# Fitting a minibinder to a helical face of a DUF2007 domain

A protein surface that mixes hydrocarbon with charge poses a double problem: a binder must cover the nonpolar side chains without leaving charged groups stranded, away from both water and a partner. The site on this target, a DUF2007 domain-containing protein, was of that kind, with valine, isoleucine and methionine lying among arginines and an aspartate.

Target sequence: MKFETIAQVRDANVARIVRVALRAHGFHPLEPGDGGLPGVPNLFGPEGEGIDVPESEVADATLLVGELLKDMNRTDT

Starting design, a 90-residue minibinder: DEEIVIDIPSSISFEEAEEYAEKIEELLKGRGVENVRILVLESKKYIYILIEFDSPKVVFKFKRADGARVYARRDGDFMAILIIIKKKPQ

Backbone model:
Amino acid sequence: MKFETIAQVRDANVARIVRVALRAHGFHPLEPGDGGLPGVPNLFGPEGEGIDVPESEVADATLLVGELLKDMNRTDT
Amino acid sequence: DEEIVIDIPSSISFEEAEEYAEKIEELLKGRGVENVRILVLESKKYIYILIEFDSPKVVFKFKRADGARVYARRDGDFMAILIIIKKKPQ
């Protein structure tokens, strides 16, 4: 099964919200990798967390995520 | 099975949403629910409240005013609920 990254999200709380919204609409986002280190929350790279979905879901999932992120990632503007 | 009824307003301020989240957390903890986590995020137009917990028994029912959106999923004992409410004008 192939997964594609449809968004990169710097804020872990935003990423969590996005994945919940995707699952609620019937999509199957990949759970975030955890690395297993307790008390070290910043193991992600500077681009943040990838939101990954199965290849078959990419088109529709991207639309939902795009709508959510436009509202939630407004700190740039 | 325990049922929690939540009234969702048509609009809310960030401060009101934080109070709302505290009340929901108290309700869940009062019913013995474990691993309760509630996040409140603010954007320009909306307030997002994410409620996550582990319980096979607790079920939420939402009484919504206009315009609020609710997304819920259950995965085994895990429950996640996302509530999206318009921000009150400031």
């Amino acid at each position: 099964m192939k997964f594609e990254t449809i968004a990169q999200v710097r804020d872990a709380n935003v990423a969590r919200i996005v994945r919940v919204a995707l699952r609620a609409h019937g999509f199957h986002p990949l759970e975030p990798g955890d690395g297993g280190l307790p008390g070290v929350p910043n193991l992600f790279g500077p681009e943040g967390e990838g939101i990954d979905v199965p290849e078959s879901e990419v088109a529709d999932a991207t639309l939902l995520v795009g709508e959510l992120l436009k509202d939630m990632n407004r700190t740039d503007t | 099975d325990e049922e929690i009824v939540i009234d969702i307003p048509s609009s809310i301020s960030f401060e009101e949403a934080e109070e709302y989240a505290e009340k929901i957390e108290e309700l869940l903890k009062g019913r013995g629910v474990e691993n309760v986590r509630i996040l409140v995020l603010e954007s320009k137009k909306y307030i997002y409240i994410l409620i996550e917990f582990d319980s096979p028994k607790v079920v939420f029912k939402f009484k919504r005013a206009d315009g609020a959106r609710v997304y819920a999923r259950r995965d085994g004992d895990f429950m996640a609920i996302l509530i999206i409410i318009k921000k009150k004008p400031q």

The binder's β-strands faced the target's helices, covering target V14, I17, V20 and M72 and reaching its charged R16, R23 and D71. All structures and binding outcomes here were computed, not measured. Each trial made substitutions in the working design, the best binder up to that point, and was compared with it.

## Trial 1

The binder's substitutions were K to V at position 44, E to R at position 52 and A to V at position 72. K44 had touched target R74, E52 had formed a salt bridge with target R16, and A72 had no steady contact.

When these were modeled, the complex was destabilized, and no reliable binding arrangement emerged. Exchanging an ion pair for two positive charges was a plausible cause, although the valines could have contributed.

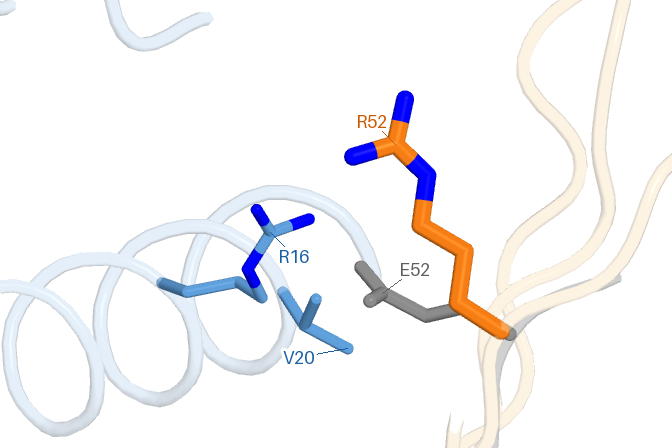
E to R at position 52, overlaid on the working design near target R16 and V20, with the old side chain gray, the new one orange and target residues blue. The close-ups each come from a single predicted structure, whose polar contacts are dashed; some don't hold up in repeat predictions, and the text doesn't count them.

## Trial 2

This trial changed E to Q at position 52, A to L at position 72 and A to L at position 80. E52 had paired with target R16 and A80 had rested against target V20, while A72 lacked a partner.

The predicted interface was likely worse than the working design's, and its geometry was uncertain. Glutamine can hydrogen-bond but carries no charge, and leucine may have crowded target V20.

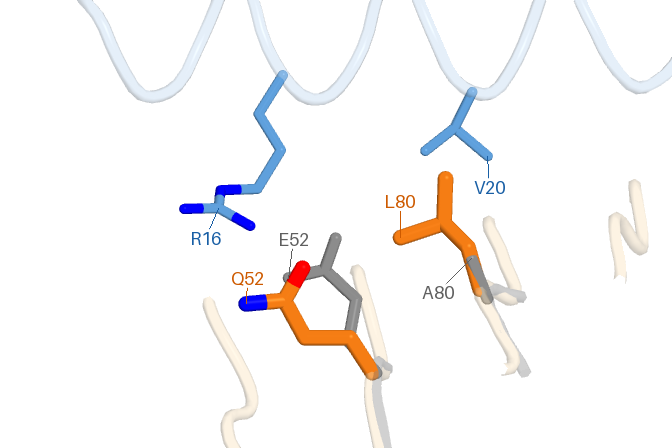
A to L at position 80 and E to Q at position 52, overlaid on the working design near target R16 and V20.

## Trial 3

The substitutions were L to Y at position 39, which had touched target N13, and A to G at position 80, which had touched target V20.

Predicted affinity fell, and the binder could not be placed with confidence. Tyrosine may have been too bulky, while glycine removed a packing methyl group and generally destabilizes strands.

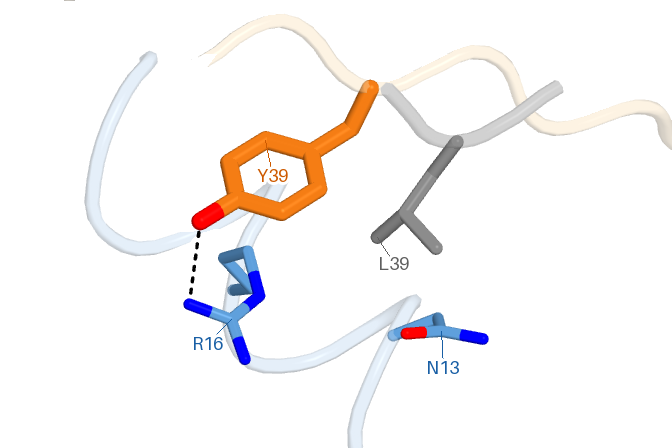
L to Y at position 39, with target N13 and R16.

## Trial 4

One strand changed from Y to V at position 48, L to I at position 50 and E to Q at position 52. Y48 had packed against target I17 and M72 and hydrogen-bonded to target D71. L50 had covered target R16, I17 and V20, and E52 had supplied the salt bridge.

The combination was predicted to hurt binding, leaving no dependable model of the complex. Valine lacks tyrosine's reach and hydroxyl, so both packing and polar anchoring may have suffered.

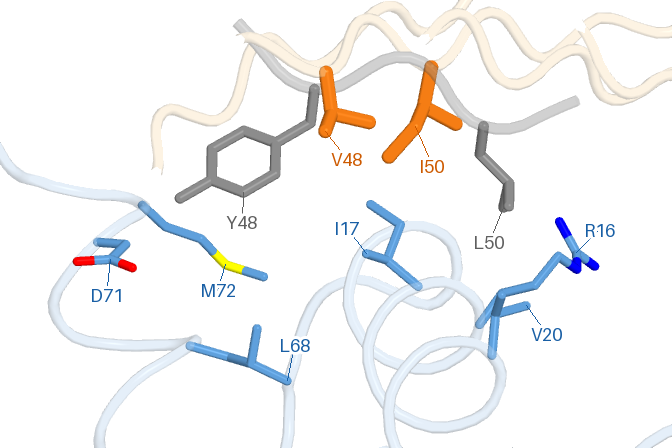
Y to V at position 48 and L to I at position 50, with target R16, I17, V20, D71 and M72.

## Trial 5

Next came R to D at position 37, L to A at position 41 and E to A at position 52. R37 had lain near the like charge of target R16, E52's partner. L41 had covered target N13, V14 and I17.

The modeled complex was destabilized and had no convincing orientation. Moving the acid to position 37 apparently could not compensate for shortening two interface side chains.

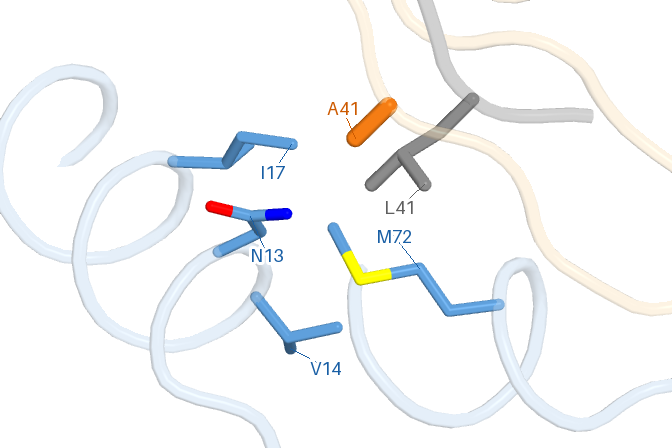
L to A at position 41, with target N13, V14, I17 and M72.

## Trial 6

The substitutions were Y to R at position 46 and E to M at position 52. The old residues had contacted target D71 and R16, respectively.

The computed interface was likely poorer than the working design's, with the binder's placement unresolved. Arginine might in principle have paired with target D71, but methionine could not balance the charge of target R16.

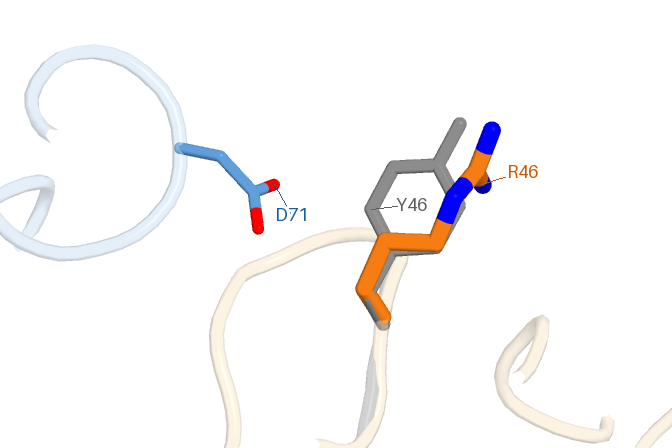
Y to R at position 46, overlaid on the working design near target D71.

## Trial 7

This trial changed L to V at position 39 and R to Y at position 73. L39 had touched target N13, and R73 had packed against the positively charged target R23.

Predicted affinity rose, and the variant became the working design. V39 and Y73 kept the same partners, while binder S43 shifted its hydrogen bond from the side chain of target D71 to its backbone. Tyrosine probably preserved packing without charge repulsion, though valine's share was not isolated.

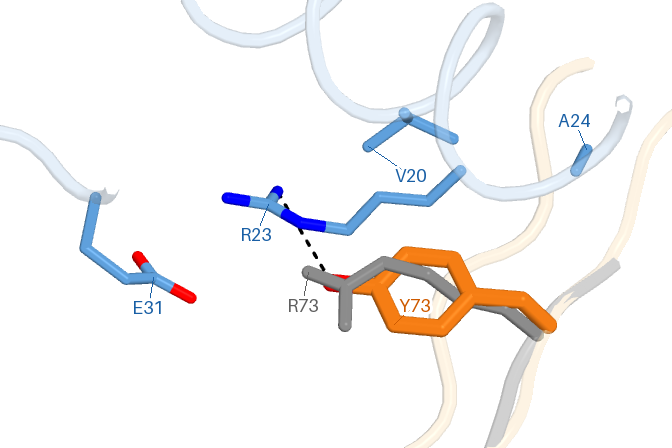
R to Y at position 73, with target V20, R23 and A24.

## Trial 8

The substitutions were K to L at position 44, which had grazed target T75, and Y to S at position 73, which had lain against target R23.

The pair was neutral for predicted binding and was not kept. L44 touched target R74, and S73 hydrogen-bonded to target R23. This suggested that being uncharged mattered more at position 73 than having a ring.

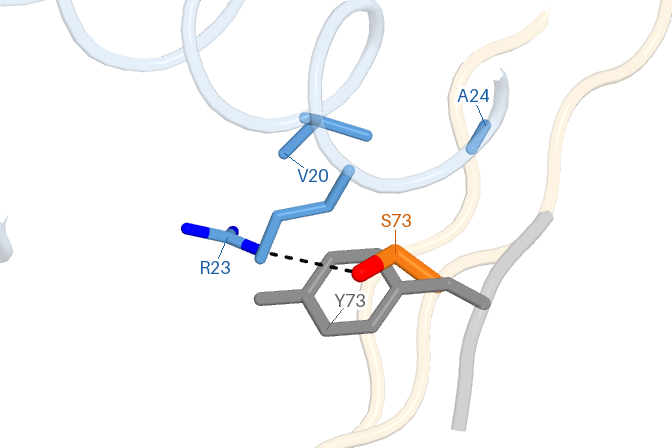
Y to S at position 73, with target V20, R23 and A24.

## Trial 9

A binder loop and the following strand changed from S to G at position 43, K to R at position 45 and Y to F at position 46. S43 had contacted target D71 and M72, K45 had no steady partner, and Y46 had packed against target D71.

The modeled complex was stabilized, and all three were carried forward. G43 made little contact and F46 kept its packing, but target D71 gained hydrogen bonds from binder Y48 and the backbones of binder K44 and R45. Binder L41 also reached target M72. Glycine's flexibility may have let the loop settle around the aspartate.

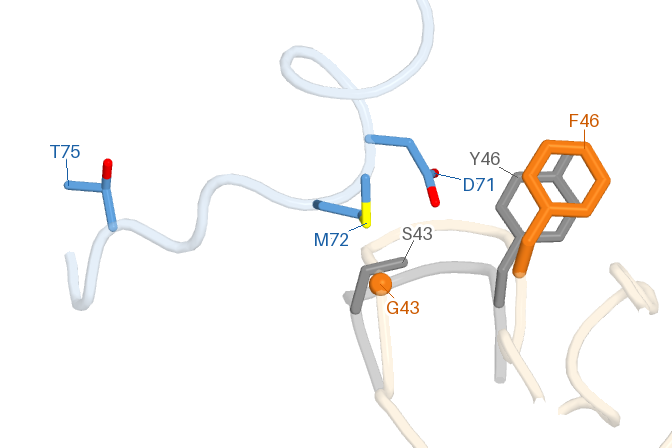
S to G at position 43 and Y to F at position 46, with target D71, M72 and T75.

## Trial 10

The substitutions were R to G at position 37, which had touched target R16, and Y to Q at position 48, which had spanned target I17, D71 and M72.

The predicted interface was likely worse than the working design's. G37 lost contact, and Q48 still hydrogen-bonded to target D71 and touched M72 but no longer reached I17. The hydrogen bond alone seemed an insufficient replacement for the ring, although the glycine may also have been costly.

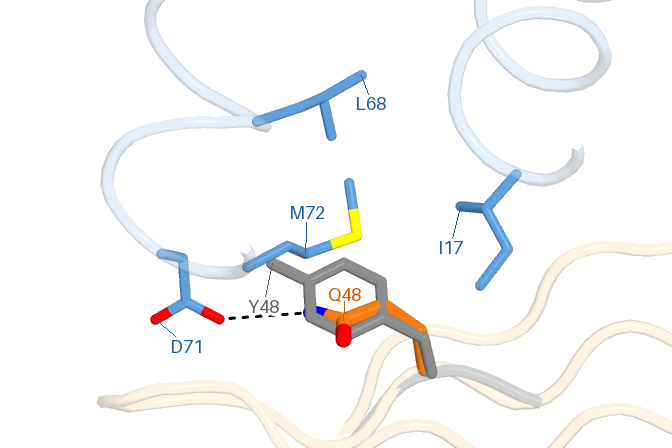
Y to Q at position 48, with target I17, D71 and M72.

## Trial 11

This trial changed R to Q at position 37, beside target R16, and V to I at position 39, against target N13.

Predicted affinity held steady, so the working design stayed. Q37 hydrogen-bonded to target R16, and I39 touched both target N13 and R16. The contacts did not explain why these seemingly favorable changes brought no gain.

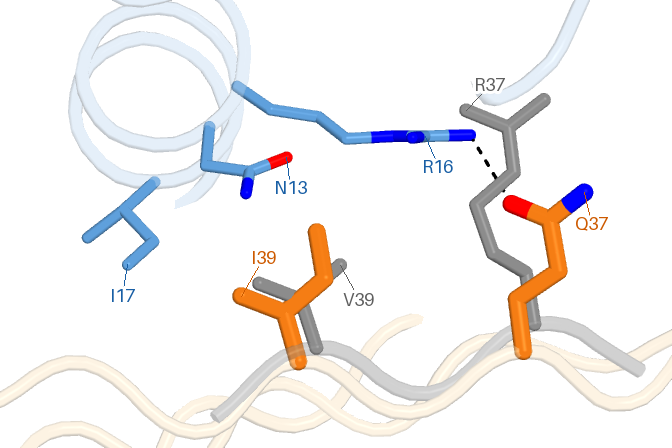
V to I at position 39 and R to Q at position 37, with target N13, R16 and I17.

## Trial 12

The substitutions were R to Q at position 37, Y to K at position 48 and E to D at position 52. R37 and E52 had contacted target R16, while Y48 had spanned target I17, D71 and M72.

They were predicted to hurt binding severely, and no trustworthy arrangement remained. Since Q37 had been tolerated in trial 11, suspicion fell on the others: lysine brought charge to a nonpolar patch, and aspartate may have been too short for the salt bridge.

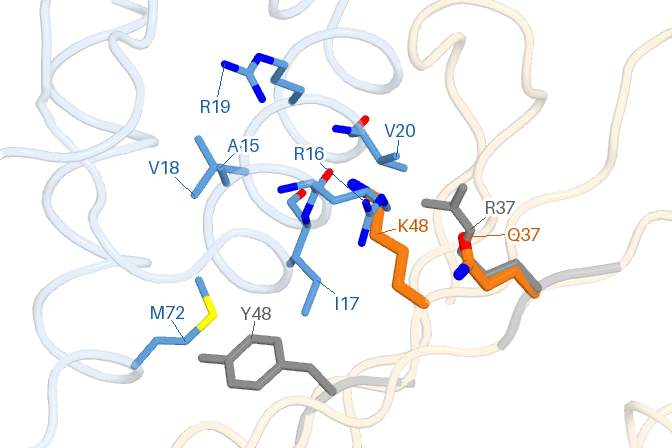
Y to K at position 48 and R to Q at position 37, overlaid on the working design near target R16, I17, V20 and M72.

## Trial 13

Next came R to A at position 45, A to F at position 72 and I to V at position 84. R45's backbone had hydrogen-bonded to target D71, A72 had brushed target A24, and I84 had no steady contact.

The modeled complex was essentially unaffected, and none was retained. A45 kept the backbone bond, which needs no long side chain, while F72 and V84 stayed marginal to the interface.

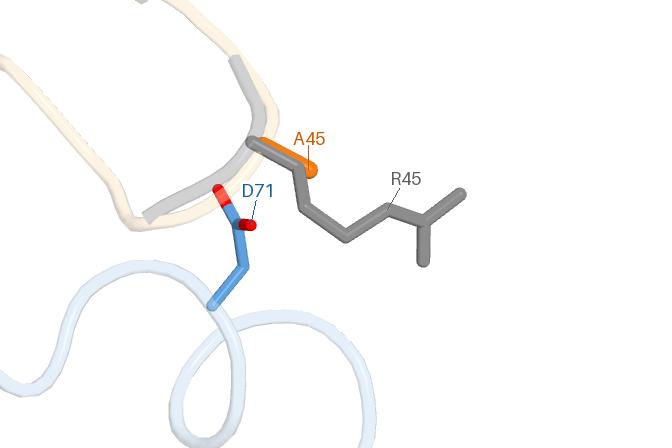
R to A at position 45, with target D71.

## Trial 14

The substitutions were K to R at position 44 and F to Y at position 46. Both old residues had packed against target D71, and K44 had also bonded to it backbone to backbone.

The predicted interface was likely equal to the working design's, which was kept. Each new residue added a backbone hydrogen bond to target D71, perhaps of little value at an already well-bonded aspartate.

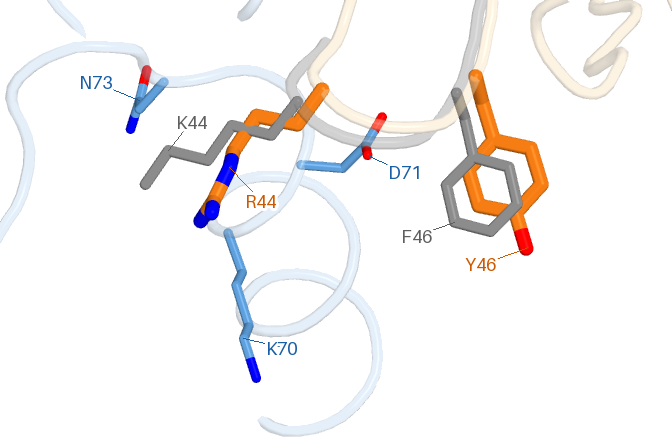
K to R at position 44 and F to Y at position 46, with target K70, D71 and N73.

## Trial 15

This trial changed Y to L at position 20, Y to L at position 71 and F to Y at position 78. Only Y71 had made steady contact, with target A24 and H25.

Predicted affinity rose, and the variant became the working design. L71 packed against target A21 and H25, Y78 skimmed target V20, and L20 stayed out of contact. Binder F46 gained a backbone hydrogen bond to target D71. Leucine may have fitted the helix more snugly, but no substitution was tested alone.

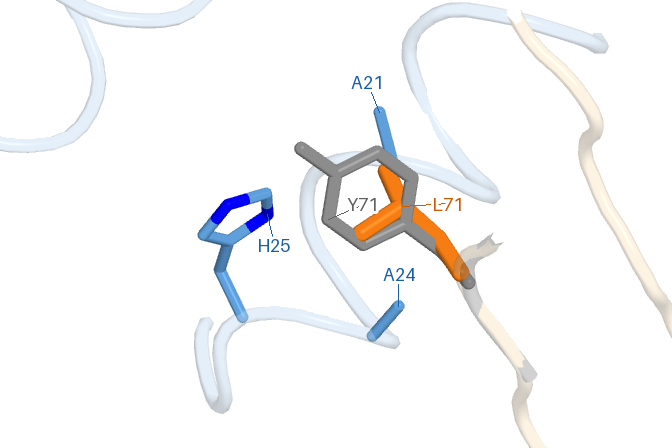
Y to L at position 71, with target A21, A24 and H25.

## Trial 16

The substitutions were D to S at position 1, which had no steady contact, and K to R at position 44, which had packed against and hydrogen-bonded to target D71.

The pair was predicted to help binding and was adopted. S1 made no steady contact, while R44 kept the existing interactions and added a hydrogen bond to the backbone of target N73. That bond had been absent in trial 14, so arginine's value may have depended on its surroundings. An indirect effect of S1 could not be excluded.

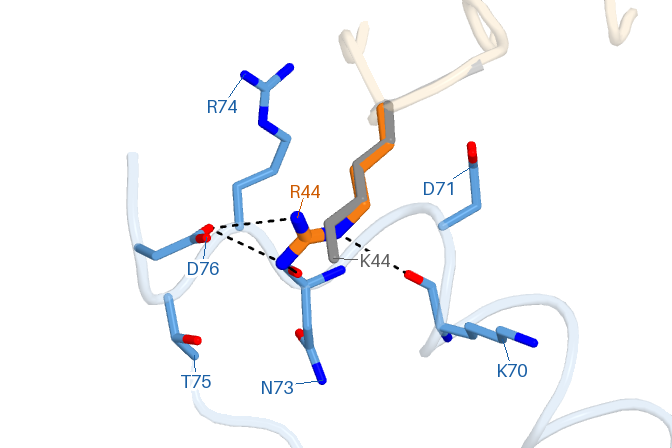
K to R at position 44, with target K70, D71, N73 and R74.

## What the predictions favored

The best design combined the substitutions from trials 7, 9, 15 and 16. Its interface was modeled with confidence, and its predicted binding was far better than that of the start.

Final design: SEEIVIDIPSSISFEEAEELAEKIEELLKGRGVENVRIVVLEGRRFIYILIEFDSPKVVFKFKRADGARVLAYRDGDYMAILIIIKKKPQ

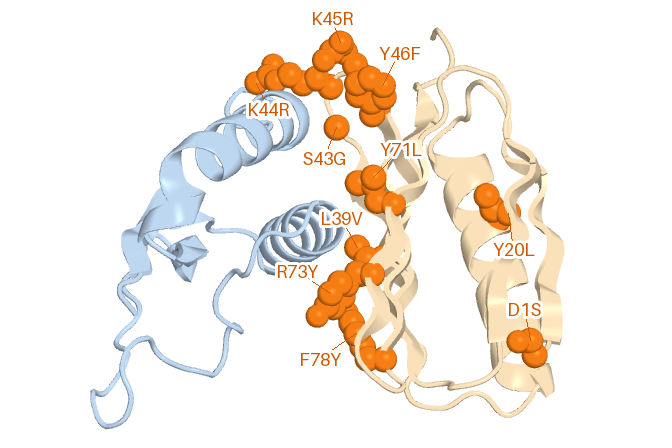
The final complex, with the target pale blue, the binder pale orange and side chains that differ from the start as orange spheres.

The predictions favored a nonpolar center, with binder L41, Y48, L50 and L82 around target I17, a small A80 against target V20, and L71 against target A21 and H25. Tyrosine suited position 48 by combining packing with a hydrogen bond to target D71. That aspartate was also held by the backbones of binder R44 and R45, following G43, and by a salt bridge from R45, with an aromatic residue alongside at position 46.

Elsewhere, the models favored binder E52 opposite target R16, an uncharged residue at binder position 73 opposite target R23, and valine or isoleucine at binder position 39 opposite target N13. The main things to avoid were losing E52 or Y48, shrinking L41 and resizing A80. Every variant that did so was predicted to bind worse, although each also carried other substitutions.